Client: The target is a dihydrolipoamide acetyltransferase family protein: RSGGRAPTPARGAPGVVYGGGAGPPRPGGGRVHGGGGPLDCRPALGAAPSTREHLAPRATPAVRQFARQQGVELAGLSGSGPDGLITRADVEAAAQGARERFGGERLRGVRRSMALNMARSHAEVVPVTIYGDADLHRWKTARDPLIRLAQALAEACRAEPTLNAWFDGASLSLKLHERLDLGIAVDTPDGLFVPVLRDVGARSAEDLRAGMRRLREDVQARSIPPAEMLGATLTLSNFGTLFGRYANPVVVPPQVAILGAGGIRDEVVAWRGEMAIHPILPLSLSFDHRAATGGEAARFLKVLVNALEQPDG

The starting minibinder is: MTYQEFYETFEENFSDDYEAFLEFLKEQIEKTDDPEMKEFYELLLEEVSYMGDLYPEFMYNFMRFFRR

Predicted structure:
């Protein structure tokens, strides 16, 4: 049993920051513990009438979305509207009271929606990461491991299609994809972007290599069409080109899984009863356990590793 | 409509109303004559339809590259 199992990311911002397109971790913010609980958010509404507790707070969909945007919990909030309806003004007053207690600037607009939705998603997503190593001693060269990874991922997707899927937690719907459209994380000065290498399983190594080169060039030249960054069915984060062996890459919704590839390094291994030095590729597979079982993920990783361990040639 | 204008429209009108955003994308698919933009809207609608409340984060990060 591995003692090195990485913790489930506590505030696992879905994929966008650290996996499937995420940049380096933010300093000081840490993904381990994303802040304390809610602000002390007893509503700062004045002499609001006593409210009867309903099974759910009464608010229109627009006011509910505004409250989510403002980080205001409707439970326990007194509604000033007809029959205790919670109004936009009630939400604004509660948000103002929290700002006065906290003393900082509140997030607004899209940034606020992101923060609210990430907190909610963390409570619903069940991310799990498992790890493996691929022994690359049968490769003639270590050049261009991304193409070998893409090909091996396509094989693993055929063996375990559940990891090549989109999952919607609200409707509990799973869409299995017949082809692998592989998101390739690219770190740029402007952030992490995830162009999509289409239909990996149907393409030759030469075709994939040309496609990969074109995607990198287009991202660097800032000429990539936005459509080329949509529709990934699984994401590859090659963080090992920067540094590191294993990671807990964050699943990028609506995808079910993301693969992290660490840095290839020479390691001492036991080989046919003796010590040998082999190049080892560390792998980290993160998946949403609501959509895929541990058995499916383990079999996926096994097929992936076995494919990578074949000779390249 | 440029990608910058599209993001500004999203940020101003749709970042807090998921269903309205989906309907907006469906309308753009019907209205646009540009094959590239039509493909963009179609791919975006399909993927965003599986995101629920996570769509603002996706849009923010996805469109960063295309914003000025």
């Amino acid at each position: 049993r591995s003692g090195g199992r990485a913790p489930t990311p506590a505030r696992g911002a879905p994929g966008v920051v650290y996996g499937g397109g995420a940049g380096p971790p933010r300093p000081g913010g840490g993904r381990v513990h994303g802040g304390g609980g809610p602000l002390d958010c007893r509503p700062a509404l004045g002499a609001a009438p006593s409210t009867r507790e309903h099974l759910a707070p009464r608010a229109t969909p627009a006011v509910r979305q505004f409250a989510r945007q403002q980080g205001v919990e409707l439970a326990g909030l007194s509604g000033s509207g007809p029959d205790g309806l919670i109004t936009r003004a009630d939400v604004e007053a509660a948000a103002q009271g929290a700002r006065e207690r906290f003393g900082g600037e509140r997030l607004r607009g899209v940034r606020r929606s992101m923060a609210l939705n990430m907190a909610r998603s963390h409570a619903e997503v069940v991310p799990v990461t498992i790890y493996g190593d691929a022994d690359l001693h049968r490769w003639k060269t270590a050049r261009d491991p991304l193409i070998r990874l893409a090909q091996a991922l396509a094989e693993a997707c055929r063996a375990e299609p559940t990891l090549n899927a989109w999952f919607d937690g609200a409707s509990l719907s799973l869409k299995l994809h017949e082809r692998l459209d592989l998101g390739i994380a690219v770190d740029t000065p402007d952030g992490l972007f995830v162009p999509v290498l289409r239909d990996v399983g149907a393409r030759s190594a030469e075709d994939l290599r040309a496609g990969m080169r074109r995607l990198r060039e287009d991202v660097q030249a800032r000429s990539i069409p936005p459509a080329e960054m949509l529709g990934a069915t699984l994401t590859l984060s090659n963080f090992g080109t920067l540094f590191g062996r294993y990671a807990n890459p964050v699943v990028v919704p609506p995808q079910v899984a993301i693969l992290g590839a660490g840095g290839i390094r020479d390691e001492v291994v036991a080989w046919r009863g003796e010590m040998a030095i082999h190049p080892i590729l560390p792998l980290s597979l993160s998946f949403d356990h609501r959509a895929a079982t541990g058995g499916e993920a383990a079999r996926f990783l096994k097929v992936l590793v076995n494919a990578l361990e074949q000779p390249d040639g | 409509m440029t990608y910058q204008e599209f993001y500004e429209t999203f940020e101003e009108n749709f970042s807090d109303d998921y269903e309205a955003f989906l309907e907006f994308l469906k309308e753009q698919i019907e209205k646009t004559d540009d094959p590239e933009m039509k493909e963009f809207y179609e791919l975006l609608l399909e993927e965003v339809s599986y995101m629920g409340d996570l769509y603002p984060e996706f849009m923010y990060n996805f469109m960063r590259f295309f914003r000025r």

Consultant: Every structure and effect discussed here comes from computational prediction, not measurement.

Client: Would E39R be a step backward for this binder?

Consultant: No, a predicted step forward. Glu39, in the binder's third helix, has no stable contact, whereas arginine forms a salt bridge with target Glu228. That attraction apparently outweighs repulsion from the target's nearby Arg198. This variant becomes the incumbent, the design that further replacements build on.

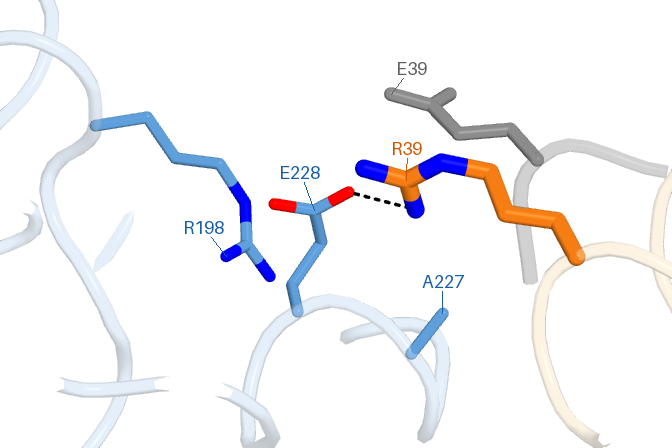
E39R near target Arg198, Ala227 and Glu228, with the old side chain gray, the new orange and the target blue. Throughout, dashed lines are the polar contacts of just the one model drawn; the text goes by what most predictions agree on, which may be fewer bonds.

Client: Tell me if F62W compromises binding.

Consultant: Yes, predicted binding is compromised. Phe62, in the binder's fourth helix, rests against target Pro226, Met229 and Leu230. Tryptophan keeps only Pro226 and the binder moves, suggesting that the double ring is too bulky here.

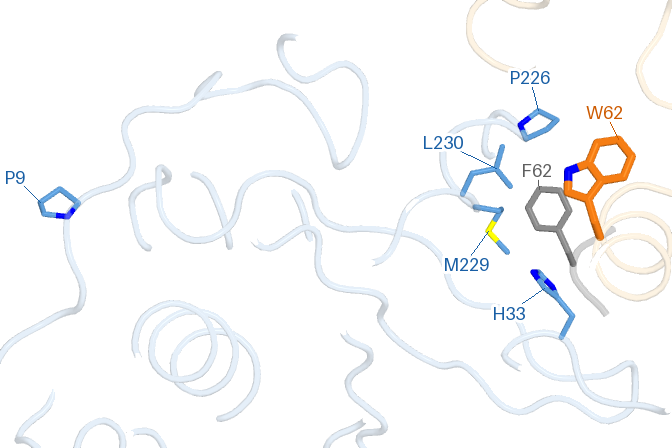
F62W with target Pro226, Met229 and Leu230.

Client: With E47F and Y60F together, does the binder become less sticky?

Consultant: Yes, less sticky in the model. Binder Phe47, in the third helix, still meets target Trp166 and Pro254, but loses glutamate's hydrogen bond to the target's Gly231 backbone. Binder Phe60 keeps tyrosine's contacts. The lost bond is the likelier cause, though neither replacement is tested alone.

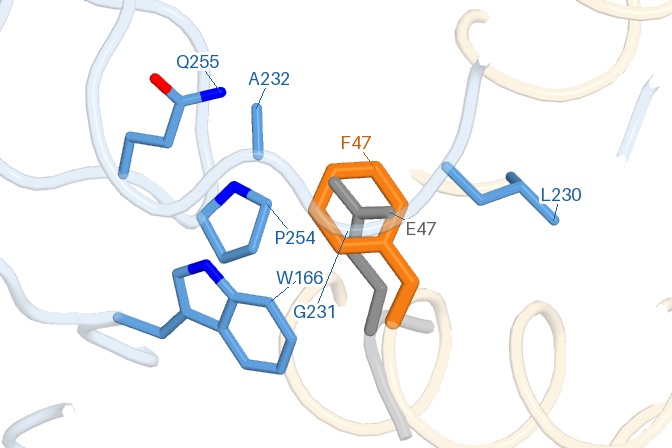
E47F with target Trp166, Gly231 and Pro254.

Client: How would E47Q change the interaction?

Consultant: It is predicted to strengthen it. Glutamine preserves both the hydrogen bond to target Gly231 and the packing on Trp166 and Pro254. The binder shifts and its tail loses some packing, so contacts don't explain the gain; a neutral amide may be easier to bury than a charge. The incumbent now carries E39R and E47Q.

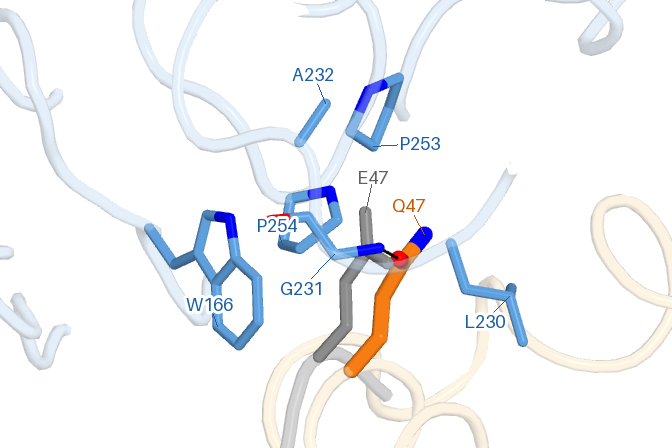
E47Q with target Trp166, Gly231 and Pro254.

Client: Would R39D with N61P hurt how the binder sticks?

Consultant: Yes, it's predicted to hurt badly. Aspartate forfeits the salt bridge to target Glu228. Binder Asn61 has no lasting contact, and proline there only grazes target Phe193 while possibly distorting the fourth helix. The binder repositions, and either replacement could be responsible.

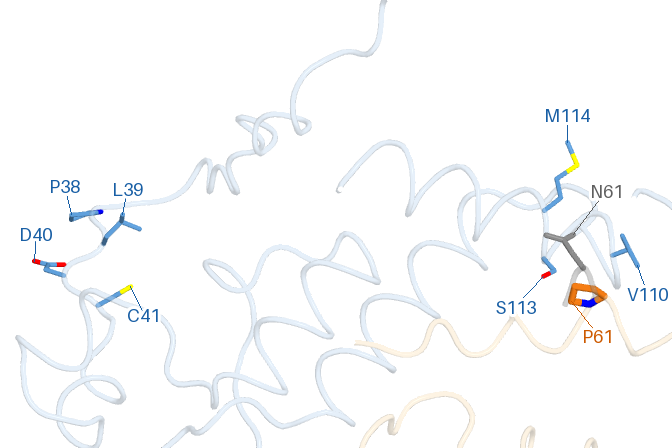
N61P with target Val110, Ser113 and Met114.

Client: Would D53K be a step backward?

Consultant: No, computationally more like standing still. The incumbent's Asp53, in the loop between the third and fourth helices, only brushes target Asn117 and Arg120. Lysine brushes just Asn117. Such light contact may be why reversing the charge matters little.

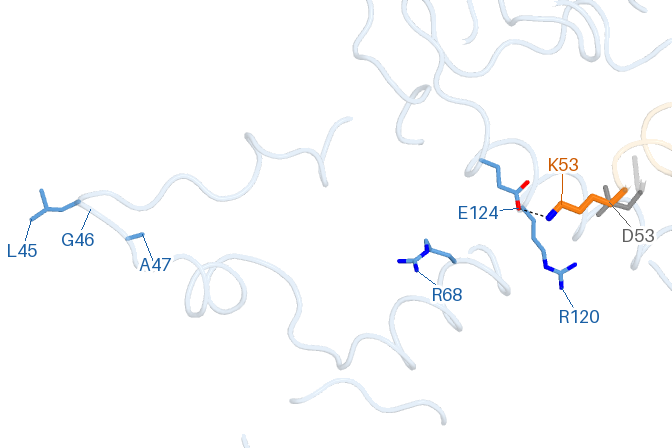
D53K with target Arg120 and Glu124.

Client: Tell me if D53N compromises binding.

Consultant: No, predicted binding is intact. Asparagine settles against target Asn117 with a backbone hydrogen bond, but this brings no clear advantage, so the incumbent keeps Asp53.

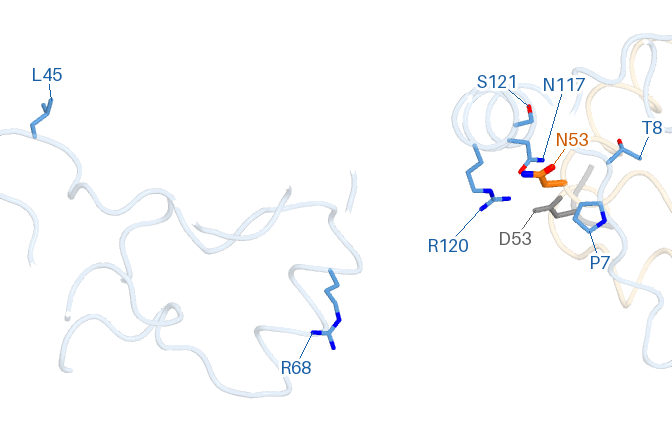
D53N with target Asn117, Arg120 and Ser121.

Client: Is the variant with D53G and N61K less sticky?

Consultant: No, it's expected to be about equally sticky. Glycine skims target Asn117, and binder position 61 still finds no steady partner. Binder Leu54 picks up target Ser121, without a net benefit.

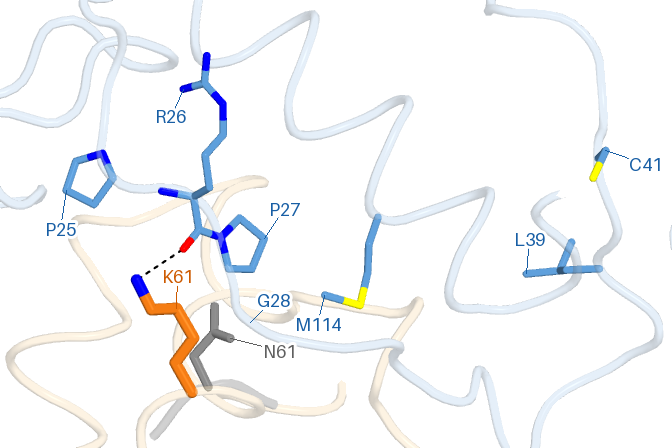
N61K with target Leu39, Cys41 and Met114.

Client: How would L43W change the interaction?

Consultant: It would weaken it greatly, the prediction says. Leu43, in the binder's third helix, fits against target Ala227 and Leu230. With tryptophan, no reliable bound arrangement emerges. Crowding is plausible, but there are no trustworthy new contacts to confirm it.

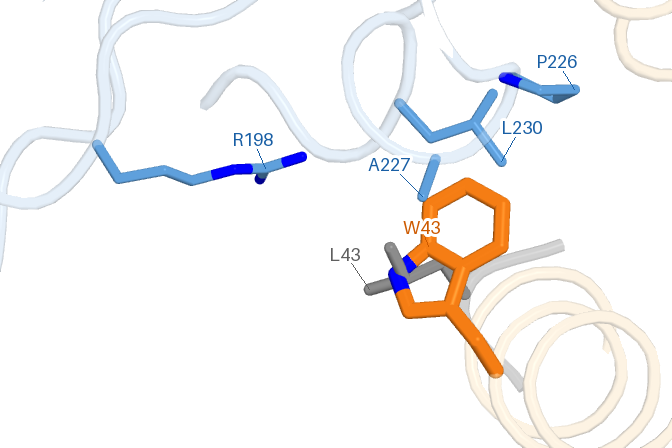
L43W with target Ala227 and Leu230.

Client: Would F40H hurt how the binder sticks?

Consultant: Yes, it's predicted to hurt severely. Phe40, also in the binder's third helix, covers target Pro226 and Leu230, and the histidine variant cannot be placed with confidence. A smaller, more polar ring probably suits this hydrophobic patch poorly.

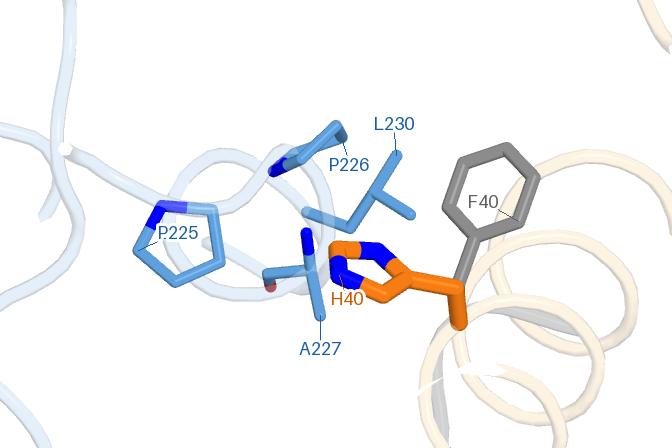
The F40H variant laid onto the earlier design's pose, with target Pro226 and Leu230.

Client: Would F62L set the binder back?

Consultant: No, modelled binding stays about level. Leucine retains the contacts with target Pro226, Met229 and Leu230. Given tryptophan's result, hydrophobic fit seems to matter more here than aromaticity. The incumbent keeps Phe62.

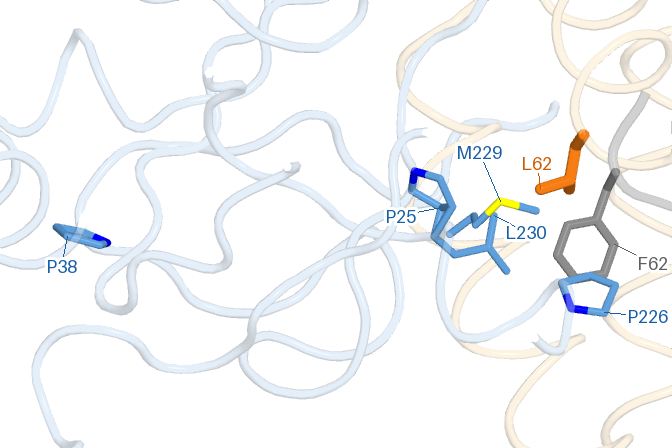
F62L with target Pro226, Met229 and Leu230.

Client: Tell me if L44Y compromises binding.

Consultant: Yes, computed binding suffers. Both side chains reach target Leu230 from the third helix, so that contact doesn't explain it. Elsewhere, some packing is gained, but binder Arg68 approaches target Arg222. That repulsion, or tyrosine's bulk, might contribute.

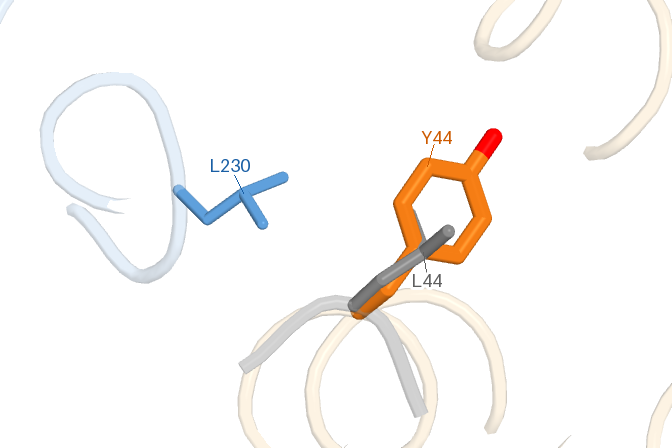
L44Y with target Leu230.

Client: With D53G alone, does the binder become less sticky?

Consultant: No, about equally sticky by prediction. Glycine makes a backbone hydrogen bond to target Asn117, and binder Ser15 gains one to target Ser113. The side chain at binder position 53 appears dispensable, and the incumbent stands.

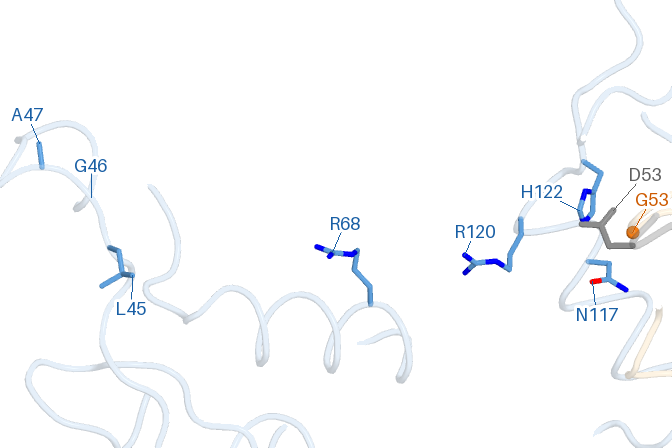
D53G with target Asn117 and Arg120.

Client: How would F58N change the interaction?

Consultant: It is expected to weaken it sharply. Phe58, in the binder's fourth helix, leans on target Leu230. Asparagine gives that up and only grazes target Asn117 and Pro253 as the binder moves. A small polar group presumably cannot replace the ring's hydrophobic surface.

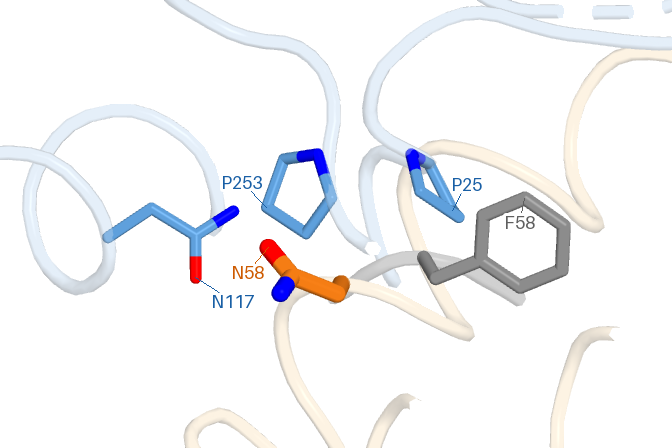
F58N, with the old binder laid onto the new pose, near target Asn117 and Pro253.

Client: Would Y50W with F66Y hurt how the binder sticks?

Consultant: No, the pair is predicted to help. Binder Trp50, in the third helix, keeps target Trp166, Asp168, Lys175 and Pro254, and its broader ring adds Phe167, Ser173 and Leu174. In the binder's tail, Tyr66 keeps target Pro226 and Met229, adds Ile224 and Pro225, and hydrogen-bonds to the Ile224 backbone, plausibly through its hydroxyl. Their contributions can't be separated, and both join the incumbent.

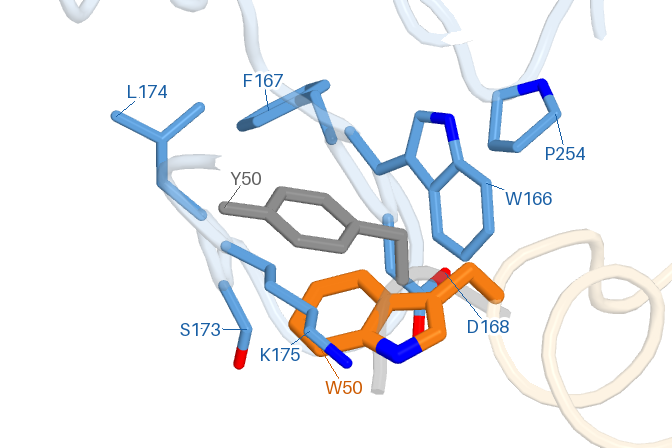
Y50W with target Trp166, Phe167, Asp168, Ser173, Leu174 and Lys175.

Client: Would E8P be a step backward?

Consultant: Yes, predicted binding worsens greatly. Neither residue makes steady target contact from this position in the first helix. Proline lacks the backbone hydrogen a helix needs, so it may disturb the fold. The binder shifts, and its Phe65 loses target Gly191.

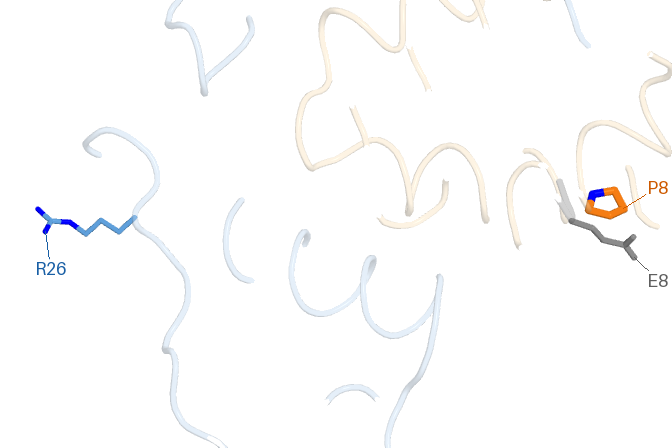
E8P with target Arg26.

Client: Which design is best overall?

Consultant: The one carrying E39R, E47Q, Y50W and F66Y, with a confidently modelled interface and predicted binding far better than the start: MTYQEFYETFEENFSDDYEAFLEFLKEQIEKTDDPEMKRFYELLLEQVSWMGDLYPEFMYNFMRFYRR

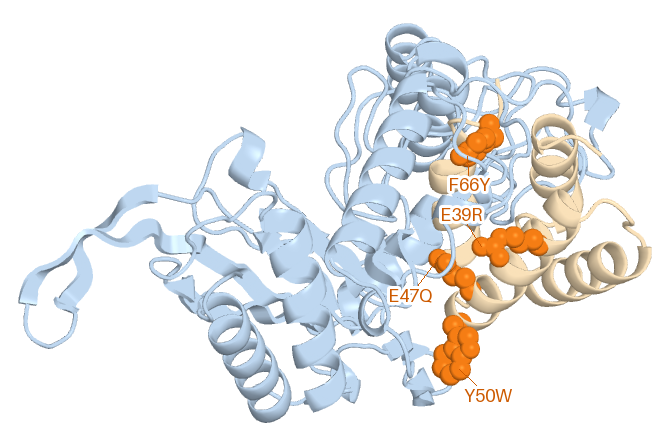
The final complex, target pale blue and binder pale orange, with side chains that differ from the start as orange spheres.

Client: What does this target want from a binder?

Consultant: The predictions favor hydrophobic coverage around target Pro226 and Leu230, supplied by binder Phe40, Leu43, Leu44, Phe58 and either phenylalanine or leucine at 62. Around that core, they favor binder Arg39 for pairing with target Glu228, and neutral Gln47 for bonding to the target's Gly231 backbone. Binder Trp50 and Tyr66 are favored as a pair, one spreading over the target's strands and the other reaching its Ile224 backbone.

Binder position 53 tolerates lysine, asparagine or glycine. The predictions argue against oversized rings at binder positions 43, 44 and 62, polar replacements at 40 and 58, and proline within helices, even where it makes no steady contact with the target.